A binder for this bacterial translation initiation factor has to cover a surface of mixed chemistry. Small hydrophobic side chains sit among charged ones on a set of strands, with loops and a helix alongside. Any polar group that loses its water on binding needs a new partner in return.

The target sequence is: MQPASPPAIRIGRQTAGRGGKGVTVVVGLPLAGPQLEELCKTLKRKCGCGGTVRGRTIEIQGDQRDRLVAELLALGYRDVKKAGG

The starting binder is an antibody Fv: VH: EVQLVESGGGLVQPGGSLRLSCAASGFTFSRIMMNWVRQAPGKGLEWVGEIAVKKYNYTTHYAESVKGRFTISRDDSKNSLYLQMNSLKTEDTAVYYCARATKDFSGVTGLTIYFDPWGQGTTVTVSS VL: DIVMTQTPLSLSVTPGQPASISCKSSQSLVSIIGKNSPNWVLQKPGQSPQRLIYEASNRFSGVPDRFSGSGSGTDFTLKISRVEAEDVGVYYCMQTFDEPTFGQGTKLEIK

Binder residues are marked heavy or light, and numbering runs sequentially along each chain. All structures and binding effects here are computed rather than measured, and may be mistaken.

## Trial 1: Two CDR1 loops

What do heavy M33->Y and light I32->P do to binding? The methionine has no steady target contact, while the isoleucine rests against target R18, V23 and E59.

Predicted binding falls, so the start remains the reference, the best design so far. No reliable pose emerges. Proline may distort CDR-L1, or tyrosine may crowd CDR-H1.

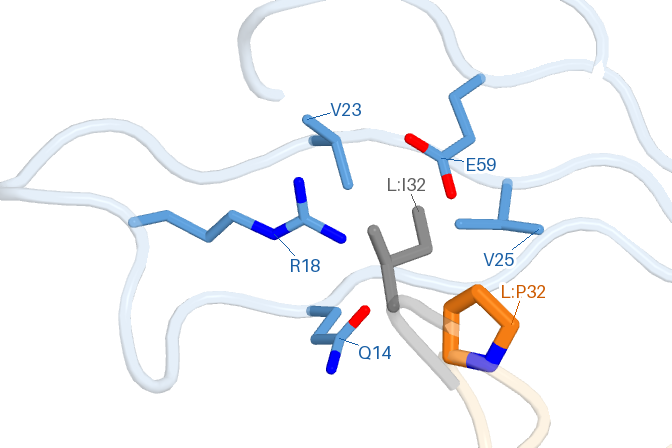
Light I32->P near target R18, V23 and E59, with the old side chain gray, the new one orange and target residues blue. These views use one predicted model apiece and draw its polar contacts as dashes; the text counts only contacts that most of the models share.

## Trial 2: A hydroxyl and an amine

Would heavy F105->Y with light V30->K make a stronger or weaker candidate? The CDR-H3 phenylalanine lies on target A8, R10 and V27; the CDR-L1 valine has no lasting contact.

Neither, the prediction suggests. Tyrosine keeps R10 and hydrogen bonds to the A8 backbone, perhaps trading packing for polar contact. The lysine finds no target partner.

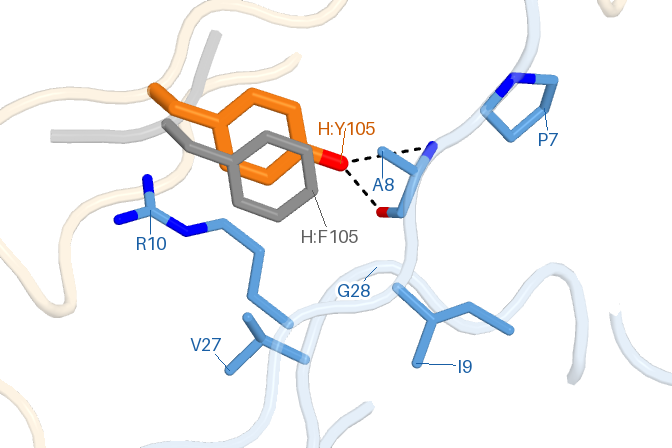
Heavy F105->Y beside target A8, R10 and V27.

## Trial 3: Removing two charges

How would binding shift with heavy K103->Q and light D98->S? The CDR-H3 lysine hydrogen bonds to the backbone of target G28, and the CDR-L3 aspartate touches target G55.

It is expected to weaken. Either contact could be disturbed, but the pose is too uncertain to tell.

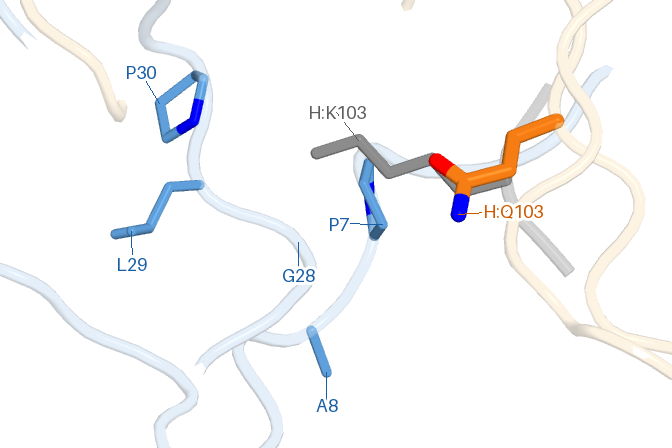
Heavy K103->Q near target P7, A8 and G28.

## Trial 4: Phenylalanine and serine

What follows from heavy D104->F and light I32->S? The CDR-H3 aspartate holds no steady contact, and the isoleucine meets target R18, V23 and E59.

Predicted binding improves, and this becomes the reference. Serine hydrogen bonds to target E59 and, through its backbone, to Q14, while phenylalanine gains no steady contact. A small polar residue plausibly suits these polar strand residues, though the phenylalanine could help indirectly.

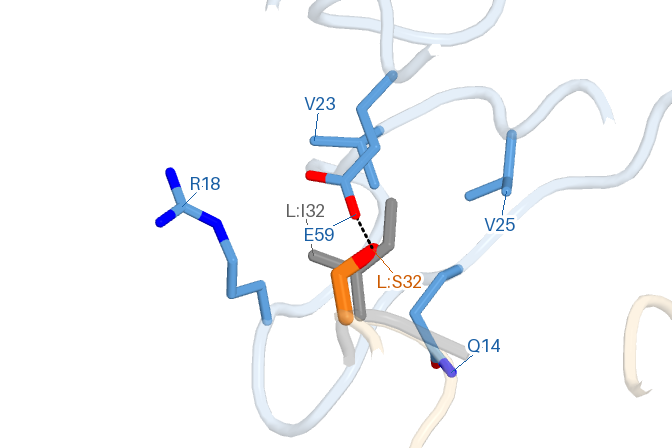
Light I32->S among target Q14, R18, V23 and E59.

## Trial 5: Histidine and asparagine

Is the candidate stronger or weaker with heavy V108->H and light S32->N? The CDR-H3 valine touches target A83 and bonds through its backbone to R10; the serine bonds to target Q14 and E59.

It is modelled as equivalent. Histidine hydrogen bonds to the target's G84 backbone, asparagine leans on Q14, and heavy H61 loses a bond to the target's A32 backbone. Gains and losses may cancel.

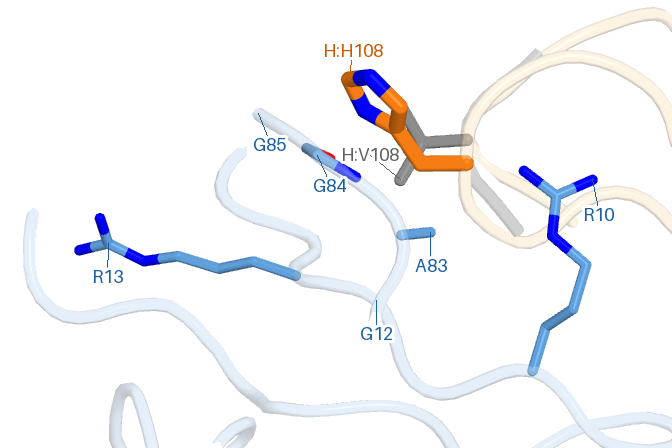
Heavy V108->H near target R10, A83 and G84.

## Trial 6: An acid and a glycine

How does binding respond to heavy E50->D and heavy G107->N? The CDR-H2 glutamate forms a salt bridge with target R56, and the CDR-H3 glycine grazes target R10.

It is predicted to weaken sharply, with no dependable pose. Aspartate, one carbon shorter, may fail to reach R56, or the loop may need glycine's flexibility.

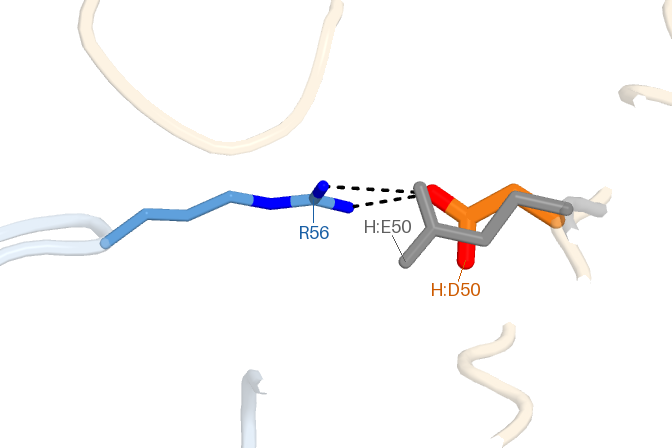
Heavy E50->D beside target R56.

## Trial 7: Both CDR3 loops

What is the consequence of heavy L111->K with light F97->Y? The leucine sits on target V27. The phenylalanine covers target R54 and G55 and shares a backbone hydrogen bond with R56.

Computed binding drops steeply, and the complex cannot be placed with confidence. Burying a charge against valine is a likely cost, though the added hydroxyl could also interfere.

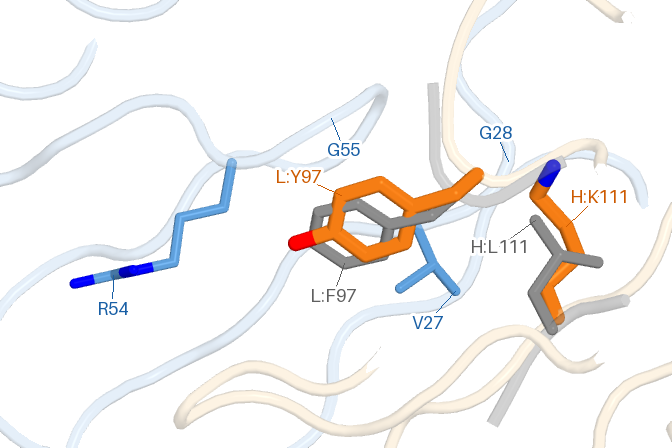
Light F97->Y and heavy L111->K with target V27, R54 and G55.

## Trial 8: Lysine in CDR-L1

Would light S31->K give a stronger or weaker candidate? The serine only brushes target R54.

Neither; predicted binding holds level. Lysine lies against R54, and heavy I32 picks up target A4. Repulsion between the neighbouring positive charges may offset the added packing.

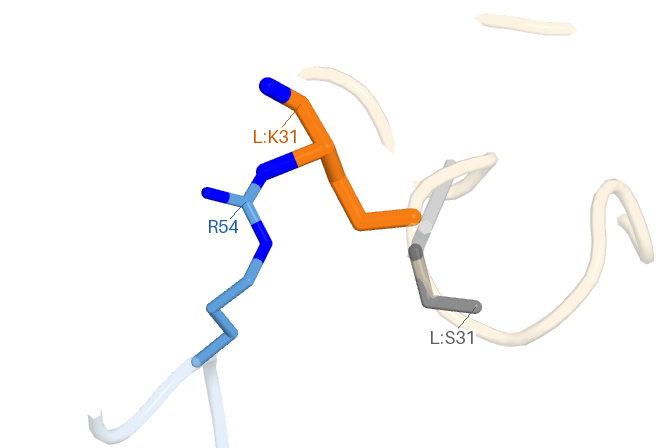
Light S31->K beside target R54.

## Trial 9: Enlarging two small residues

Which way does binding move with heavy G107->E and light S31->Y? The glycine skims target R10, and the serine skims target R54.

It is expected to weaken, and no trustworthy pose explains why. Both variants replacing heavy G107 fare poorly, hinting that glycine matters, but neither isolates it.

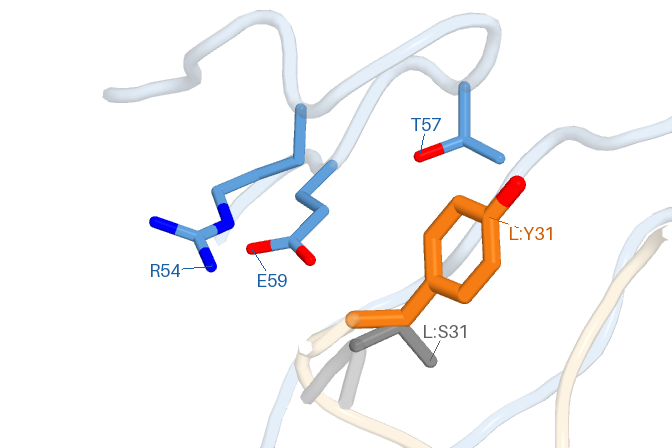
Light S31->Y near target R54, T57 and E59.

## Trial 10: Leucine in CDR-L3

What does light E99->L do to binding? The glutamate rests on target A32.

Predicted binding improves greatly, making this the reference. Leucine touches the same alanine, so the likely explanation is chemical fit. A methyl group cannot compensate a carboxylate for lost water, whereas leucine benefits from being buried against it.

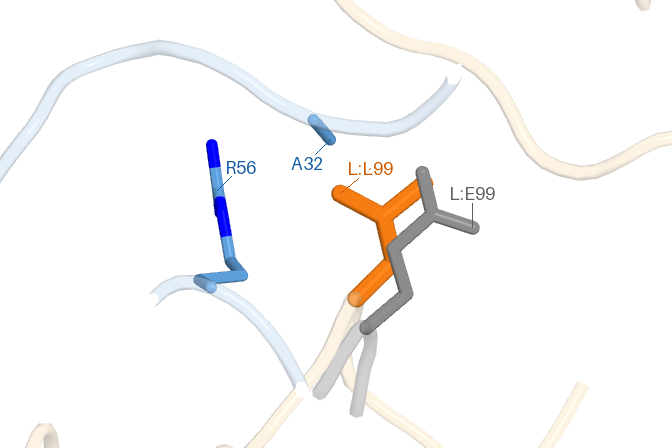
Light E99->L beside target A32 and R56.

## Trial 11: Tyrosine alone

Is heavy F105->Y stronger or weaker by itself? The phenylalanine contacts target A8, R10 and V27.

The two are predicted to be equivalent. Tyrosine meets target P6 and R10 and hydrogen bonds to the backbones of P7 and A8. Those bonds may only repay the cost of taking its hydroxyl out of water.

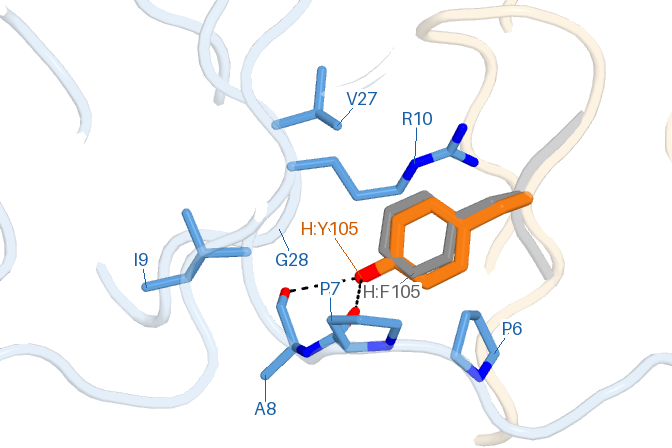
Heavy F105->Y with target P6, P7, A8 and R10.

## Trial 12: Tyrosine and a longer acid

How would binding shift if light D98->E joined heavy F105->Y? The aspartate touches target G55, and the phenylalanine lies on target A8, R10 and V27.

Modelled binding weakens. Glutamate still touches G55, tyrosine bonds to the target backbone as before, and heavy Y56 gains target A8. Since tyrosine alone is neutral, suspicion falls on the longer acid, although the contacts do not explain the loss.

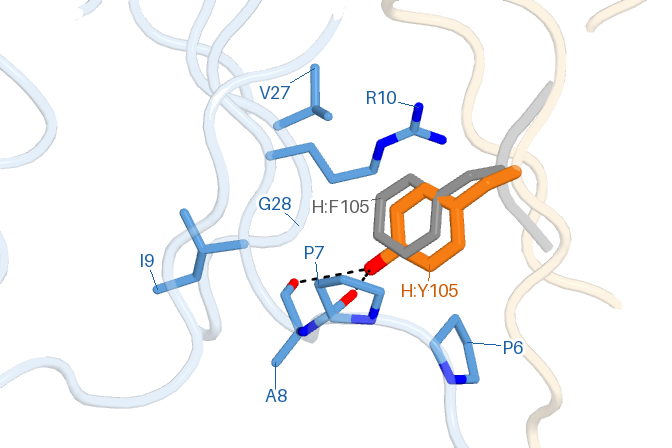
Heavy F105->Y near target P7, A8, R10 and V27.

## Trial 13: Serine in CDR-H1

What is the effect of heavy R31->S? The arginine makes only glancing contact with target P7.

Predicted binding is unaltered. Serine just reaches target S5, suggesting that neither side chain contributes much.

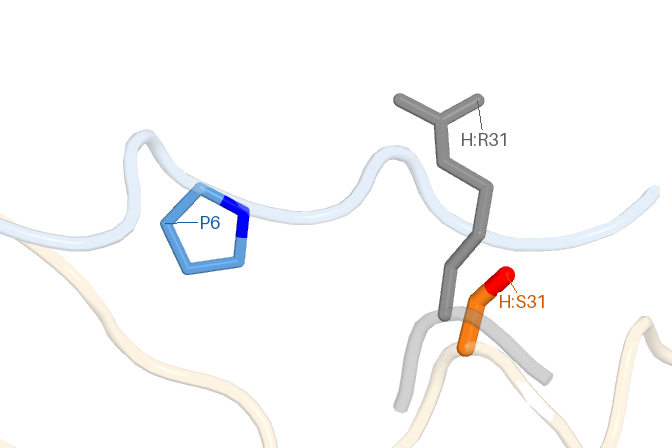
Heavy R31->S near target P6.

## Trial 14: A valine in each chain

Do heavy R31->V and light G34->V make a stronger or weaker candidate? The arginine grazes target P7, and the CDR-L1 glycine grazes target Q14.

Neither, by prediction. Heavy V31 has no steady contact, light V34 settles on target V25 and T57, and light S31 gains a hydrogen bond to target E59. Why these additions bring no benefit is unclear.

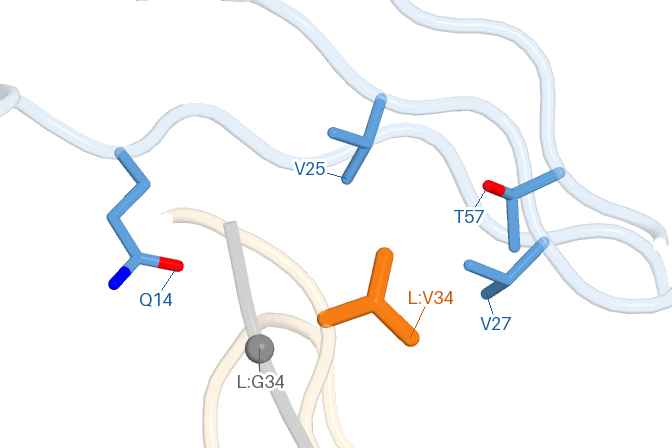
Light G34->V with target Q14, V25 and T57.

## Trial 15: A charge reversal and an amide

How does binding change with heavy K103->E and light I33->N? The lysine bonds to the target's G28 backbone, and the CDR-L1 isoleucine rests on target Q14 and V25.

It is predicted to strengthen, and this becomes the reference. Glutamate lies against target P7 and hydrogen bonds to the A8 backbone, while asparagine only brushes Q14 and A16. Heavy M33, V53 and K55 also engage target P7, though heavy Y56 leaves target Y77. A closer fit around the target's N-terminal segment may explain the gain, but neither substitution is tested alone.

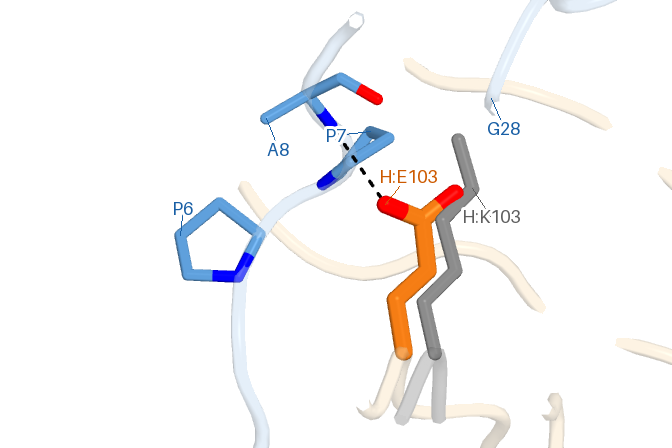
Heavy K103->E among target P7, A8 and G28.

## Trial 16: Two valines in CDR-H1

What comes of heavy R31->V with heavy M33->V? These residues now touch target P6 and P7, respectively.

Computed binding stays about the same. The valines keep both proline contacts, perhaps supplying enough nonpolar surface, even though heavy I32, K55 and Y56 lose some packing.

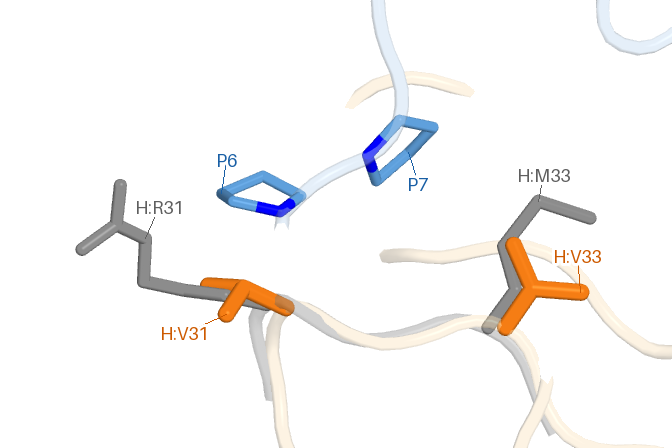
Heavy R31->V and heavy M33->V beside target P6 and P7.

## Trial 17: Lysine and tyrosine in CDR-H3

Would heavy E103->K with heavy F105->Y be stronger or weaker? The glutamate engages target P7 and A8, and the phenylalanine covers A8, R10 and V27.

Weaker, the prediction says. Lysine touches P7 and bonds to the target's G28 backbone, while tyrosine keeps the ring's contacts and bonds to the A8 backbone. Heavy I32, M33 and K55 lose contacts with target P6 or P7. With tyrosine neutral earlier, lysine is the likelier cause.

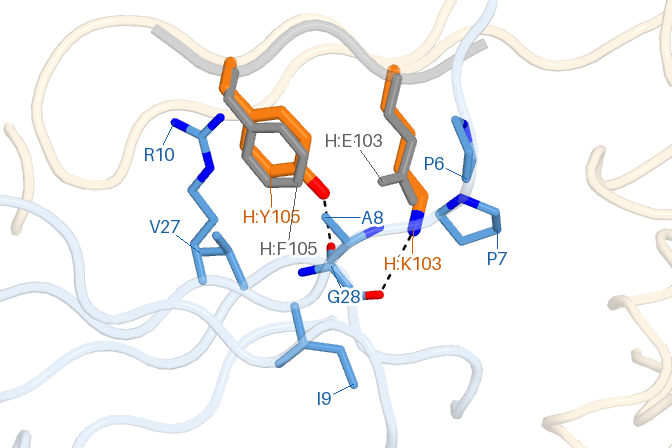
Heavy F105->Y and heavy E103->K near target P7, A8, R10 and G28.

## Trial 18: CDR-H1 and CDR-H3 together

How would binding shift with heavy I32->Y and heavy E103->K? The isoleucine sits against target A4 and P6, and the glutamate engages P7 and A8.

It is expected to weaken. Tyrosine finds no steady contact, and lysine bonds to the backbones of target A8 and G28. Heavy M33 and K55 lose packing against target P7, as heavy R100 does against A4. Either substitution could be loosening the N-terminal segment.

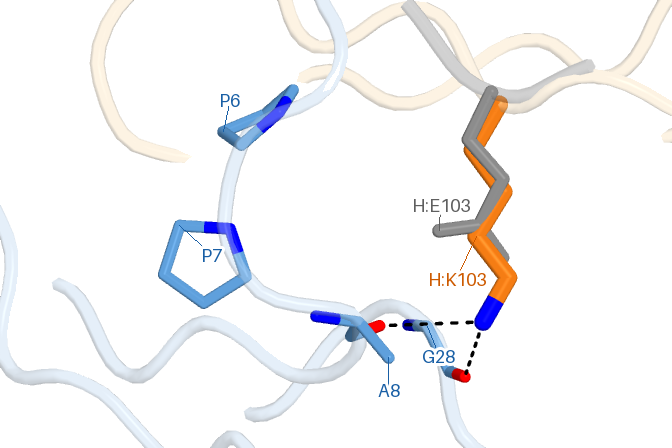
Heavy E103->K with target P7, A8 and G28.

## What this target wants

The best design is the reference from trial 15, predicted to bind far better than the start and modelled with a confident interface. It carries heavy K103->E and D104->F, with light I32->S, I33->N and E99->L.

Its sequence is: VH: EVQLVESGGGLVQPGGSLRLSCAASGFTFSRIMMNWVRQAPGKGLEWVGEIAVKKYNYTTHYAESVKGRFTISRDDSKNSLYLQMNSLKTEDTAVYYCARATEFFSGVTGLTIYFDPWGQGTTVTVSS VL: DIVMTQTPLSLSVTPGQPASISCKSSQSLVSSNGKNSPNWVLQKPGQSPQRLIYEASNRFSGVPDRFSGSGSGTDFTLKISRVEAEDVGVYYCMQTFDLPTFGQGTKLEIK

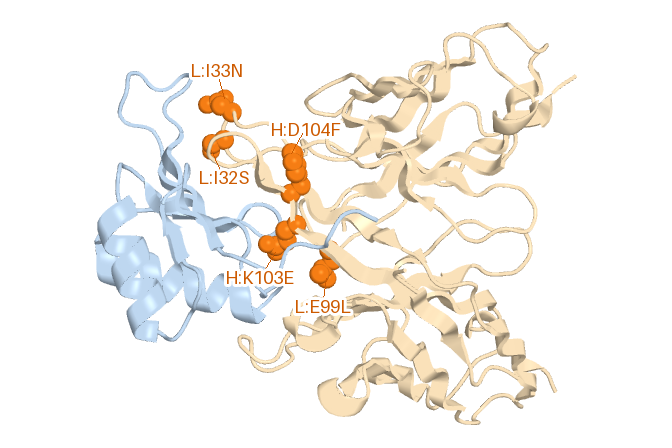
The whole final complex, with the target pale blue, the binder pale orange and side chains that differ from the start as orange spheres.

The predictions favor nonpolar side chains over the target's small hydrophobic residues. The clearest case is light L99 on target A32. Heavy F105 and L111 cover target V27, and tyrosine serves about equally at heavy 105. Around target R54 to R56, the favored arrangement is aromatic light F97, the short acid light D98 and a salt bridge from heavy E50.

Polar partners complete the interface: light S32 with target E59, heavy T109 with target Q14, heavy K55 with target D79, and heavy H61, in the framework, with target Q35. Along the target's N-terminal segment, the predictions favor glutamate at heavy 103, supported by packing from heavy I32, M33, V53 and Y56. Heavy 31 tolerates varied side chains.

On the evidence of paired substitutions, the predictions argue against shortening heavy E50, replacing heavy G107, placing lysine at heavy 103 or 111, lengthening light D98, or putting proline at light 32. Tyrosine at light 97 or heavy 32 is similarly suspect. Extra contacts often leave predicted binding unchanged, so first check whether each side chain suits the surface it already touches.